The target was a bacterial prepilin-type N-terminal cleavage/methylation domain-containing protein.

Target sequence: MLRALKNQKGFTFIESILTTLVLSIGLWGTMALFQNATSNVSTSNWQVIATQLANEKLENIIADKKFQGYNTIDSTNYPNETLSAPYQGLQRNVTITEVSPADFSTPEPYSGYKLITVEVVWSQEVGSLGSVNVSTLLTNYT

Starting minibinder sequence: SEEEELESLIEELESLSEGQAEHQEIGLARLQEVFDESGYKSPEYQELLEDFNEKSEEYKSSLISTAPQIVKIIHN

Predicted structure:
Amino acid sequence: MLRALKNQKGFTFIESILTTLVLSIGLWGTMALFQNATSNVSTSNWQVIATQLANEKLENIIADKKFQGYNTIDSTNYPNETLSAPYQGLQRNVTITEVSPADFSTPEPYSGYKLITVEVVWSQEVGSLGSVNVSTLLTNYT
Amino acid sequence: SEEEELESLIEELESLSEGQAEHQEIGLARLQEVFDESGYKSPEYQELLEDFNEKSEEYKSSLISTAPQIVKIIHN
């Protein structure tokens, strides 16, 4: 009885900590700004648009983990995308690596932590090239 | 004590997470405003984007420094 109660308290405490960790990591955003573009490209803020598209994909992957489980979150299930209208010329790529909890960077199979990175690249525009990367962490412990 | 250390780290992580979320929300809105006014070629937009990215990296670095300490304690 007492050990079962301690284990439940321990799981709840760990679950709360891991939820905070996921929320903290899942808000990463980086942008790469590349050179001047023609007037047609200059009417679109690709940096902001690309960030929103990356976040949308991350939210979908988070939902997939919730409904289908941690083990289904694998690169083979998220092939590279060439986006259609209104985002013609954009590519959206997903990288999934199971990583060490010591740095959340070094690959470590069976760690229970997956780093998910979504990259959105625009390079179809004349004289314009850029990308955005947005990352989140998924854990098998929640 | 280890329990006090863990609680302090969790509070720090929560503060970083809240700060990062606010930074991203406000920063993206501001980038859109400056883009609408002057386009992404403008020095104002370029400077704002560099500042946004620099602050984003600061949050990422702080989170990566803090979160592993918590995981070490809870897995120990």

Every structure and every effect on binding described here was computed, and none was measured.

The first design combined S17L+F35H+H75M, and the predicted effect was strongly negative. In the starting binder, which served as the reference, S17 and F35 of the first helix rested against target S24 and the target's S42 to N45 stretch, respectively. H75, ending the second helix, hydrogen-bonded to target Y113 and lay against target Y141. Methionine is a poor hydrogen-bonding partner, but the variant could not be placed reliably, and no one substitution could be blamed.

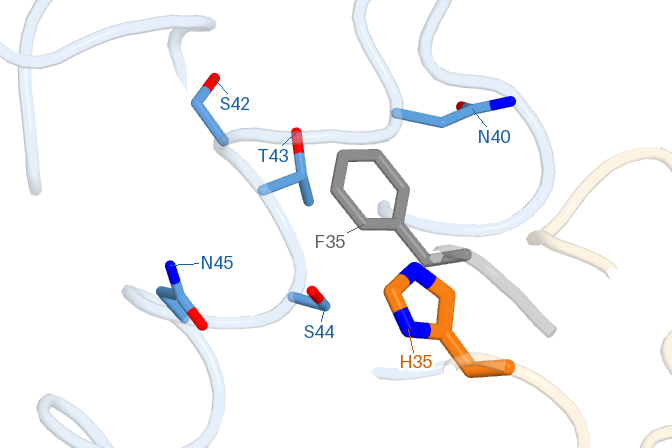
F35H beside target N40 and S42 to N45, with the old side chain in gray, the new one in orange and target residues in blue. These views use one predicted model apiece and draw its polar contacts as dashes; a bond that most other predictions lack is treated as absent in the text.

I10W+Q24V, both in the first helix, had a negative predicted effect. Binder I10 had leaned on target I17, while Q24 only grazed target L27, G29, T51 and N55. Tryptophan needs much more room than isoleucine, and valine favors helices less than glutamine does. Either might have mattered, though the new binding geometry was too uncertain to tell.

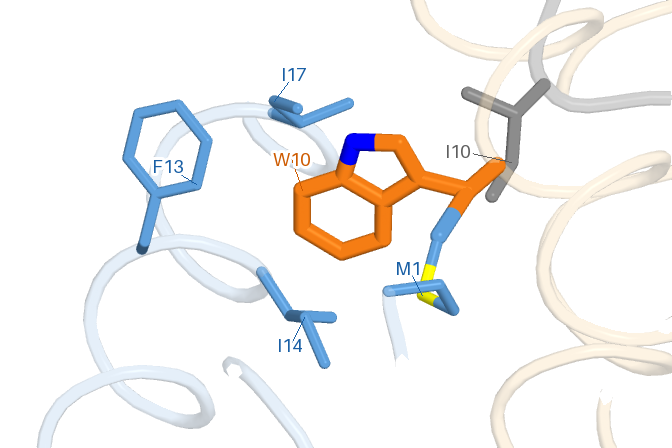
I10W with target M1, F13, I14 and I17.

With L13F+S17P+A21K, the predicted effect was strongly negative. Along the binder's first helix, L13 had met target L21 and S24, S17 had also met S24, and A21 had brushed target L27. No dependable model of the complex emerged. Proline lacks the backbone NH needed for helical hydrogen bonding, making it a plausible culprit, although the larger phenylalanine and charged lysine may have contributed.

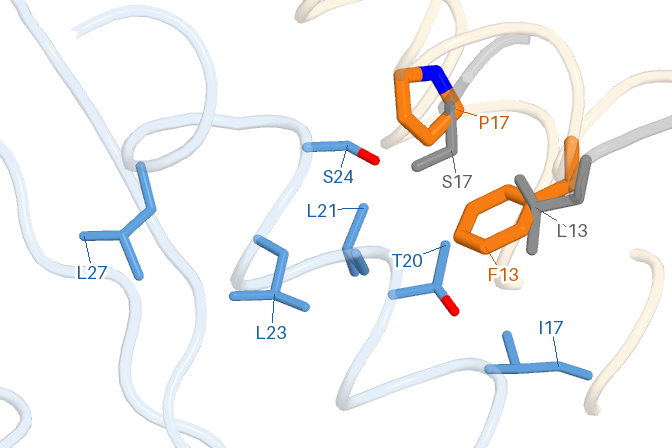
L13F and S17P near target I17, L21, S24 and L27.

Y45L, made alone, produced a strongly negative predicted effect. From the binder's second helix, Y45 had hydrogen-bonded to target N45 and Q47. Leucine is shorter and has no hydroxyl to offer these amide-bearing residues. The binder no longer had a well-defined position, which suggested that the tyrosine helped anchor it.

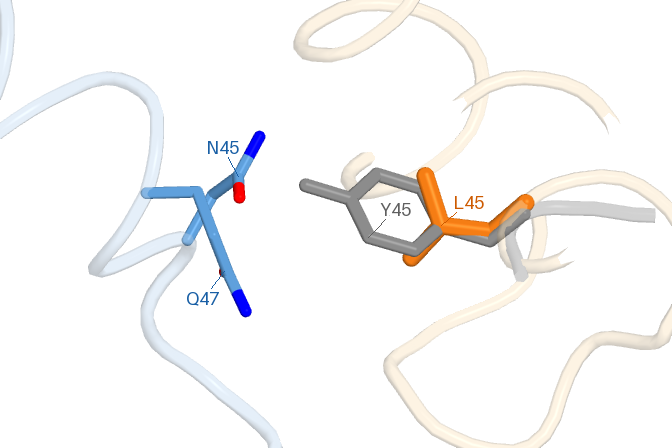
Y45L, overlaid on the reference pose, with target N45 and Q47.

For E3I+L49M, the predicted effect was positive. Near the binder's N-terminus, E3 had made no lasting contact, and I3 only skimmed target R3. In the second helix, L49 had contacted target M31 and L33, whereas M49 reached L33 and Q47. Flexible methionine may have fitted this partly nonpolar surface better, though its contribution was not isolated. The gain came despite binder Q20 losing its contact and backbone hydrogen bond with target L27. This design became the reference.

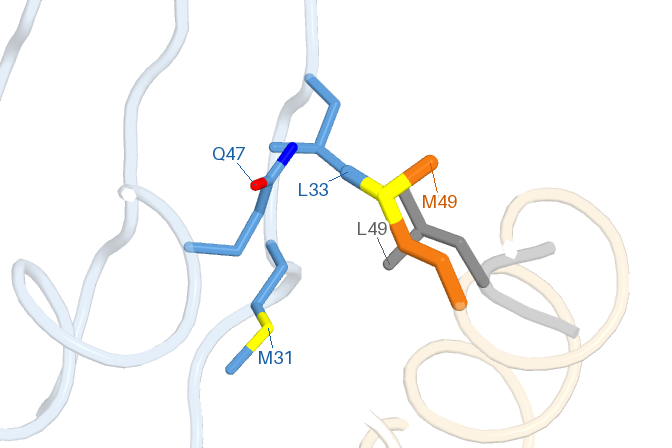
L49M among target M31, L33 and Q47.

The predicted effect of Y40D+Y45A+H75D was strongly negative. In the reference, Y40 in the loop between the binder's helices hydrogen-bonded to the backbone of target S44 and W46 and touched target N45. Binder Y45 bonded to target N45 and Q47, and H75 to target Y113. All three rings gave way to short side chains, and the binder's placement became uncertain. Given the Y45L result, losing Y45 could have been enough.

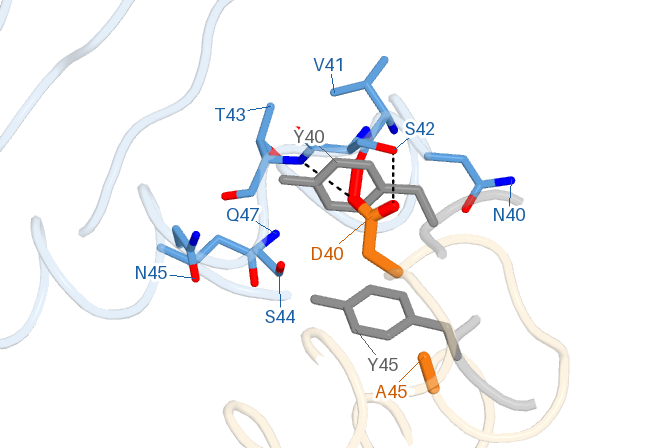
Y40D and Y45A beside target N40 to N45 and Q47.

I10M+Y40F+H75L gave a strongly negative predicted effect. Binder I10 had no persistent target contact in this reference. Phenylalanine kept the ring at position 40 but lacked the hydroxyl that could bond to the backbone of target S44 and W46, while leucine could not reproduce the bond from H75 to target Y113. Losing these polar groups may explain why no convincing complex was found.

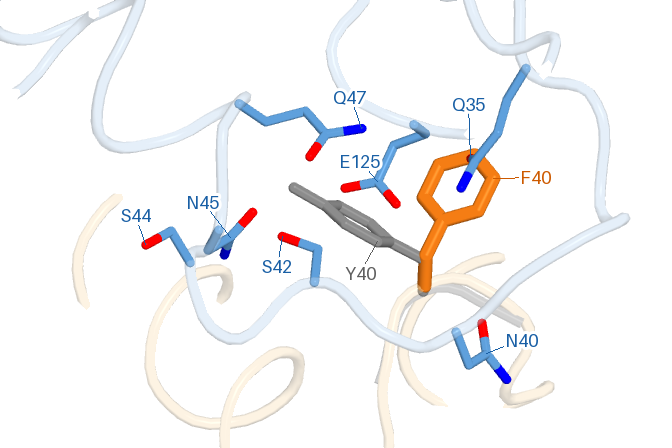
Y40F, superimposed on the reference pose, near target Q35, S42, S44 and N45.

Q24M+H75E was strongly negative in its predicted effect. Binder Q24 had only glancing contact with target W28, T51 and N55, while H75 engaged target Y113 and Y141. Glutamate can accept hydrogen bonds, but it adds negative charge and lacks a ring to set against a tyrosine. The complex was poorly defined, as with every earlier H75 replacement, though each had included other substitutions.

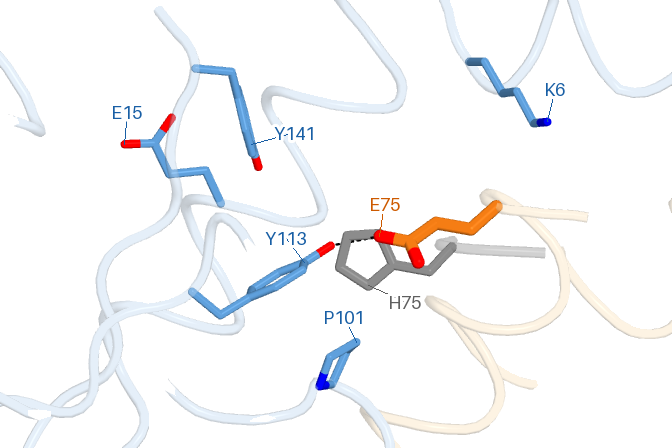
H75E with target P101, Y113 and Y141.

For K41R+I64W+A67N, the calculations gave a strongly negative effect. The binder's loop residue K41 had lain against target A37 and N40. In the second helix, I64 had lightly touched target L27 and D103, and A67 had sat against target F104. Arginine preserved the charge, so bulky tryptophan or polar asparagine near that phenyl ring seemed likelier causes, but there was no trustworthy structure to check.

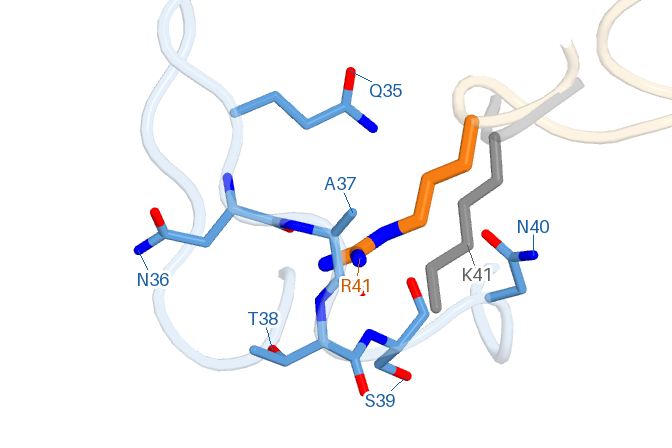
K41R, laid over the reference pose, beside target Q35 to N40.

I10A+Y40D+F52M had a positive predicted effect. Binder position 10 went from no stable contact to brushing target L18 and V22. D40 traded the tyrosine's bonds to the backbone of target S44 and W46 for hydrogen bonds to target Q35 and to both side chain and backbone of S42, partners well suited to a carboxylate. In the second helix, F52 had contacted target M31, whereas M52 met target L33.

The binder also shifted. Its Q24 gained contact with target M31 and its Q32 bonded to target N45, while its Q20, F35 and E57 lost contact with target W28, T43 and T30, respectively. Y40D had earlier fared badly alongside Y45A+H75D, so its setting evidently mattered. All three substitutions were carried into the new reference, with the credit undivided.

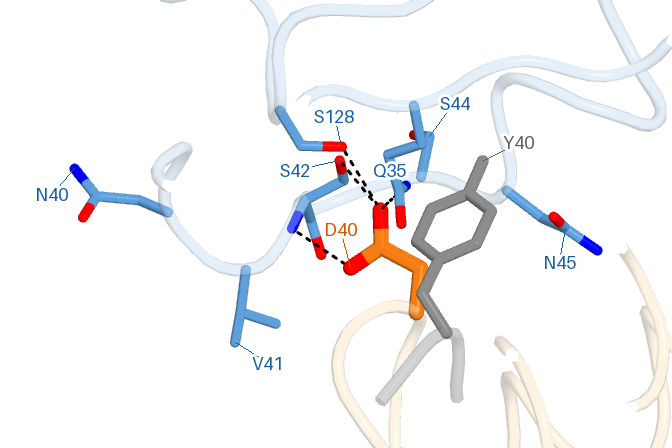
Y40D near target Q35, N40, S42, S44 and N45.

Y45S+L63Y brought a strongly negative predicted effect. Binder Y45 had bonded to target N45 and rested against both N45 and Q47, while L63 in the same helix lay against target G26 and L27. The binder found no clear docking position. Serine retained a hydroxyl but probably lacked the reach, consistent with the leucine and alanine results at position 45. The larger tyrosine at 63 may also have crowded the target's loop.

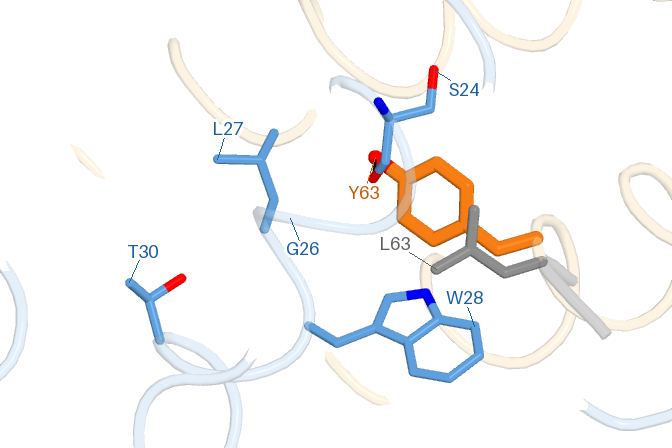
L63Y with target S24, G26, L27, W28 and T30.

The predicted effect was strongly negative for F35L+I73M. Binder F35 had covered target S42, S44 and N45, whereas I73, near the binder's C-terminus, had scarcely reached target K6. Leucine kept position 35 nonpolar but removed its broad, flat face. That seemed the likelier loss, although the model was too uncertain to show new contacts.

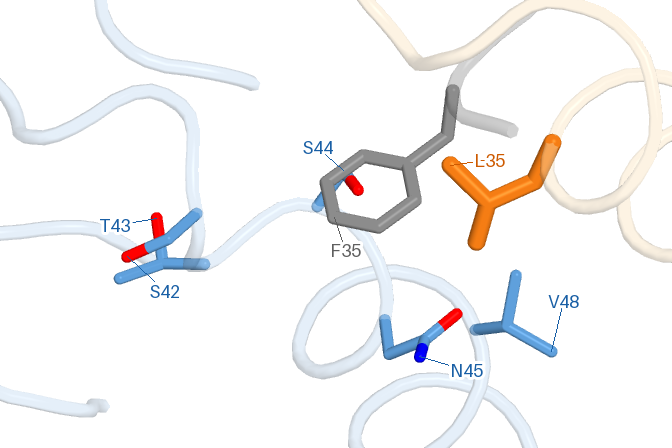
F35L beside target S42 to N45 and V48.

Pairing F35M+Q46I led to a strongly negative predicted effect, with no reliable placement. Methionine replaced the ring lying over target S42, S44 and N45, and isoleucine removed the hydrogen bond from Q46, in the binder's second helix, to target Q35. Histidine, leucine and methionine at position 35 had now all accompanied large setbacks. This hinted at a preference for phenylalanine, though none was tested alone.

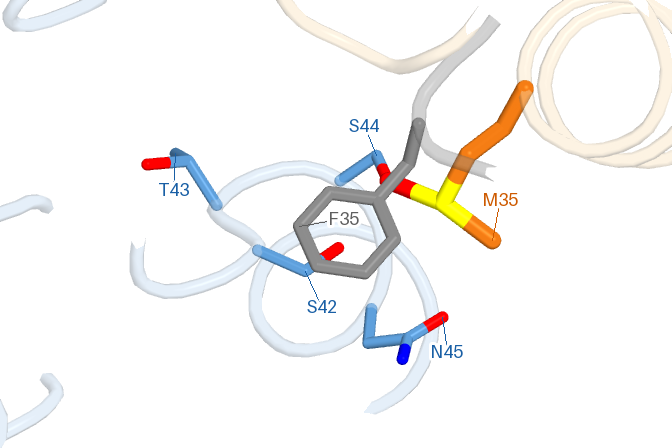
F35M with target S42, T43, S44 and N45.

L13Q+Q24N+K60R had a strongly negative predicted effect. Binder L13 had contacted target G26, Q24 had bonded to the backbone of target G29 and touched M31, and K60 in the second helix had grazed target T30. Glutamine made position 13 polar, and the shorter asparagine may have fallen short of the target's strand. Without a credible complex, these remained guesses.

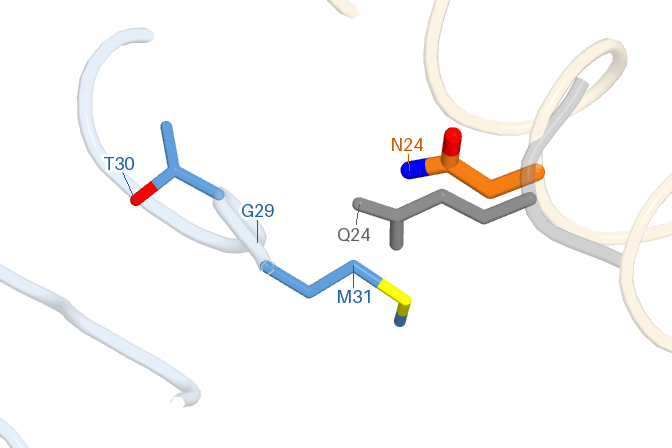
Q24N, overlaid on the reference pose, near target G29, T30 and M31.

The predicted effect of P68V on its own was positive. In the binder's second helix, P68 had contacted the target loop at P101, A102 and F104, and V68 retained A102 and F104. Valine restored a backbone NH while staying compact and nonpolar, so the benefit may have come from a more regular helix.

As the binder repositioned, its Q20 regained contact and a backbone hydrogen bond with target L27, and its Q24 bonded to target N55. In exchange, Q24 left target M31, D40 lost close packing with target S42, and K41 lost a bond to the backbone of target N36. This design became the reference.

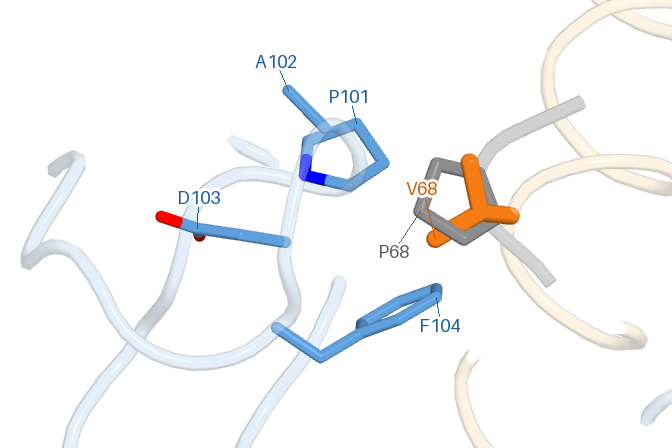
P68V against target P101, A102, D103 and F104.

Trimming two side chains with L31A+K41A had a negative predicted effect. L31 in the binder's first helix had nestled against target M31 and V48, while A31 made no consistent contact. K41 had bonded to the backbone of target T38, whereas A41 simply touched target N40. The binder moved, and its L6 met target F13, but its Q20 lost packing with target L27, and both D40 and M49 left target L33. Reduced nonpolar coverage and the missing bond probably outweighed the new contacts.

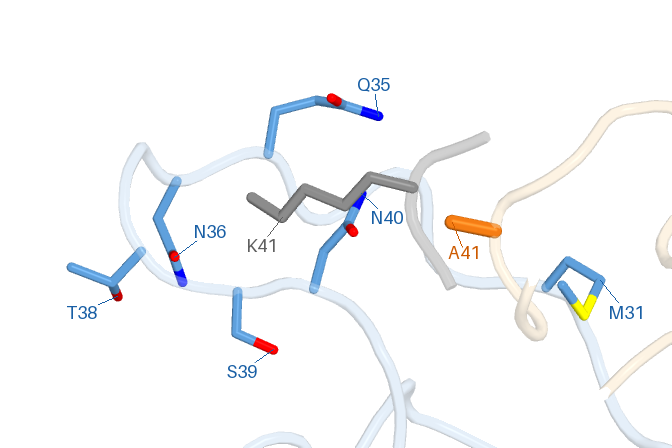
K41A near target Q35, N36, T38, S39 and N40.

D40Y+M49L+V68I, which restored two starting residues, was negative in its predicted effect. Binder D40 had touched target L33 and bonded to S42, whereas Y40 turned to target W46, contacting it and bonding to its backbone. M49 had spanned target M31, L33 and Q47, but L49 kept only Q47. I68 added target D103 to A102 and F104. Binder L31 also lost target M31, and Q32 lost its bond and contact with target N45. Thinner coverage of the target's strand may explain the decline.

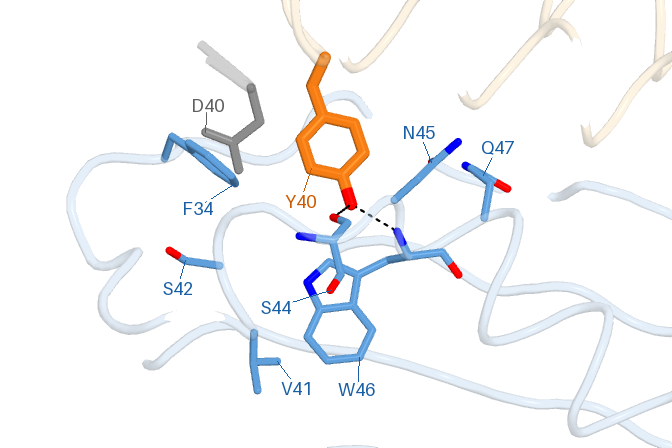
D40Y with target S42, S44, N45, W46 and Q47.

With K60R+A67Q, the predicted effect was strongly negative, and the binding mode was unresolved. Binder K60 had lain against target W28, and A67 against target F104. Both substitutions enlarged side chains that faced aromatic rings. Like the earlier A67N design, this suggested little room for a polar amide at position 67, but K60R had also appeared in a previous setback, so the cause stayed ambiguous.

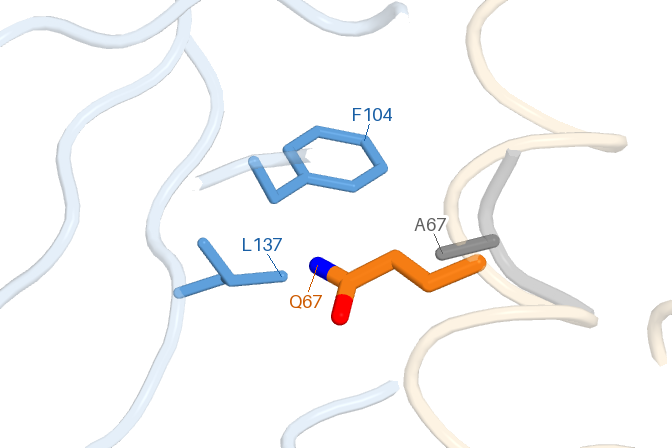
A67Q, superimposed on the reference pose, with target F104 and L137.

The best design overall carried E3I+I10A+Y40D+L49M+F52M+P68V. Its predicted improvement over the start was large, and its interface was modelled with confidence.

Final sequence: SEIEELESLAEELESLSEGQAEHQEIGLARLQEVFDESGDKSPEYQELMEDMNEKSEEYKSSLISTAVQIVKIIHN

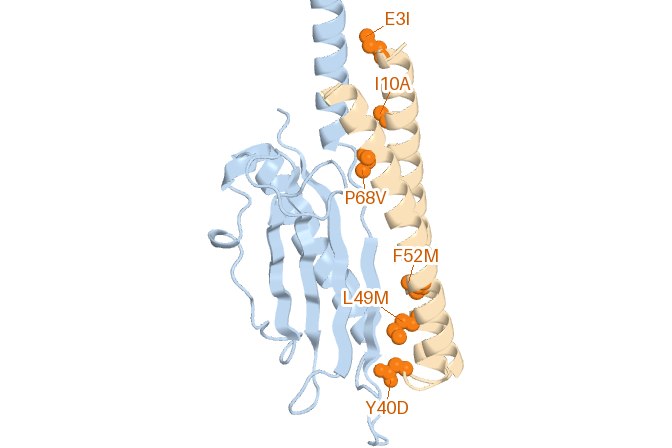
The whole final complex, with the target in pale blue, the binder in pale orange and side chains that differ from the start as orange spheres.

Against this target, the predictions favored polar anchors around nonpolar contacts. The clearest requirement was binder Y45, whose ring and hydroxyl engaged target N45 and Q47. Nearby, the best design used F35 over target S42, S44 and N45, an amide at Q32 for target N45, a carboxylate at D40 for target S42, and K41 for the backbone of target T38. Binder L28, L31, M49 and M52 supplied aliphatic surface for target M31, L33, V48 and T51. Binder Q20, N53 and S56 bonded to the backbone between target L27 and M31, and Q24 to target N55.

Further along, the models favored compact nonpolar residues, A67 and V68, against target F104, with K60 and I64 beside target W28 and H75 bonding to target Y113. Binder L13, I70 and I74 covered target L18 and L21. The predictions argued against replacing Y45 and, less directly, against proline within the helices, exchanging F35 or H75, trimming L31 and K41 together, or placing a larger polar residue at 67. Only Y45L and P68V were tested singly, so the other preferences remained inferences.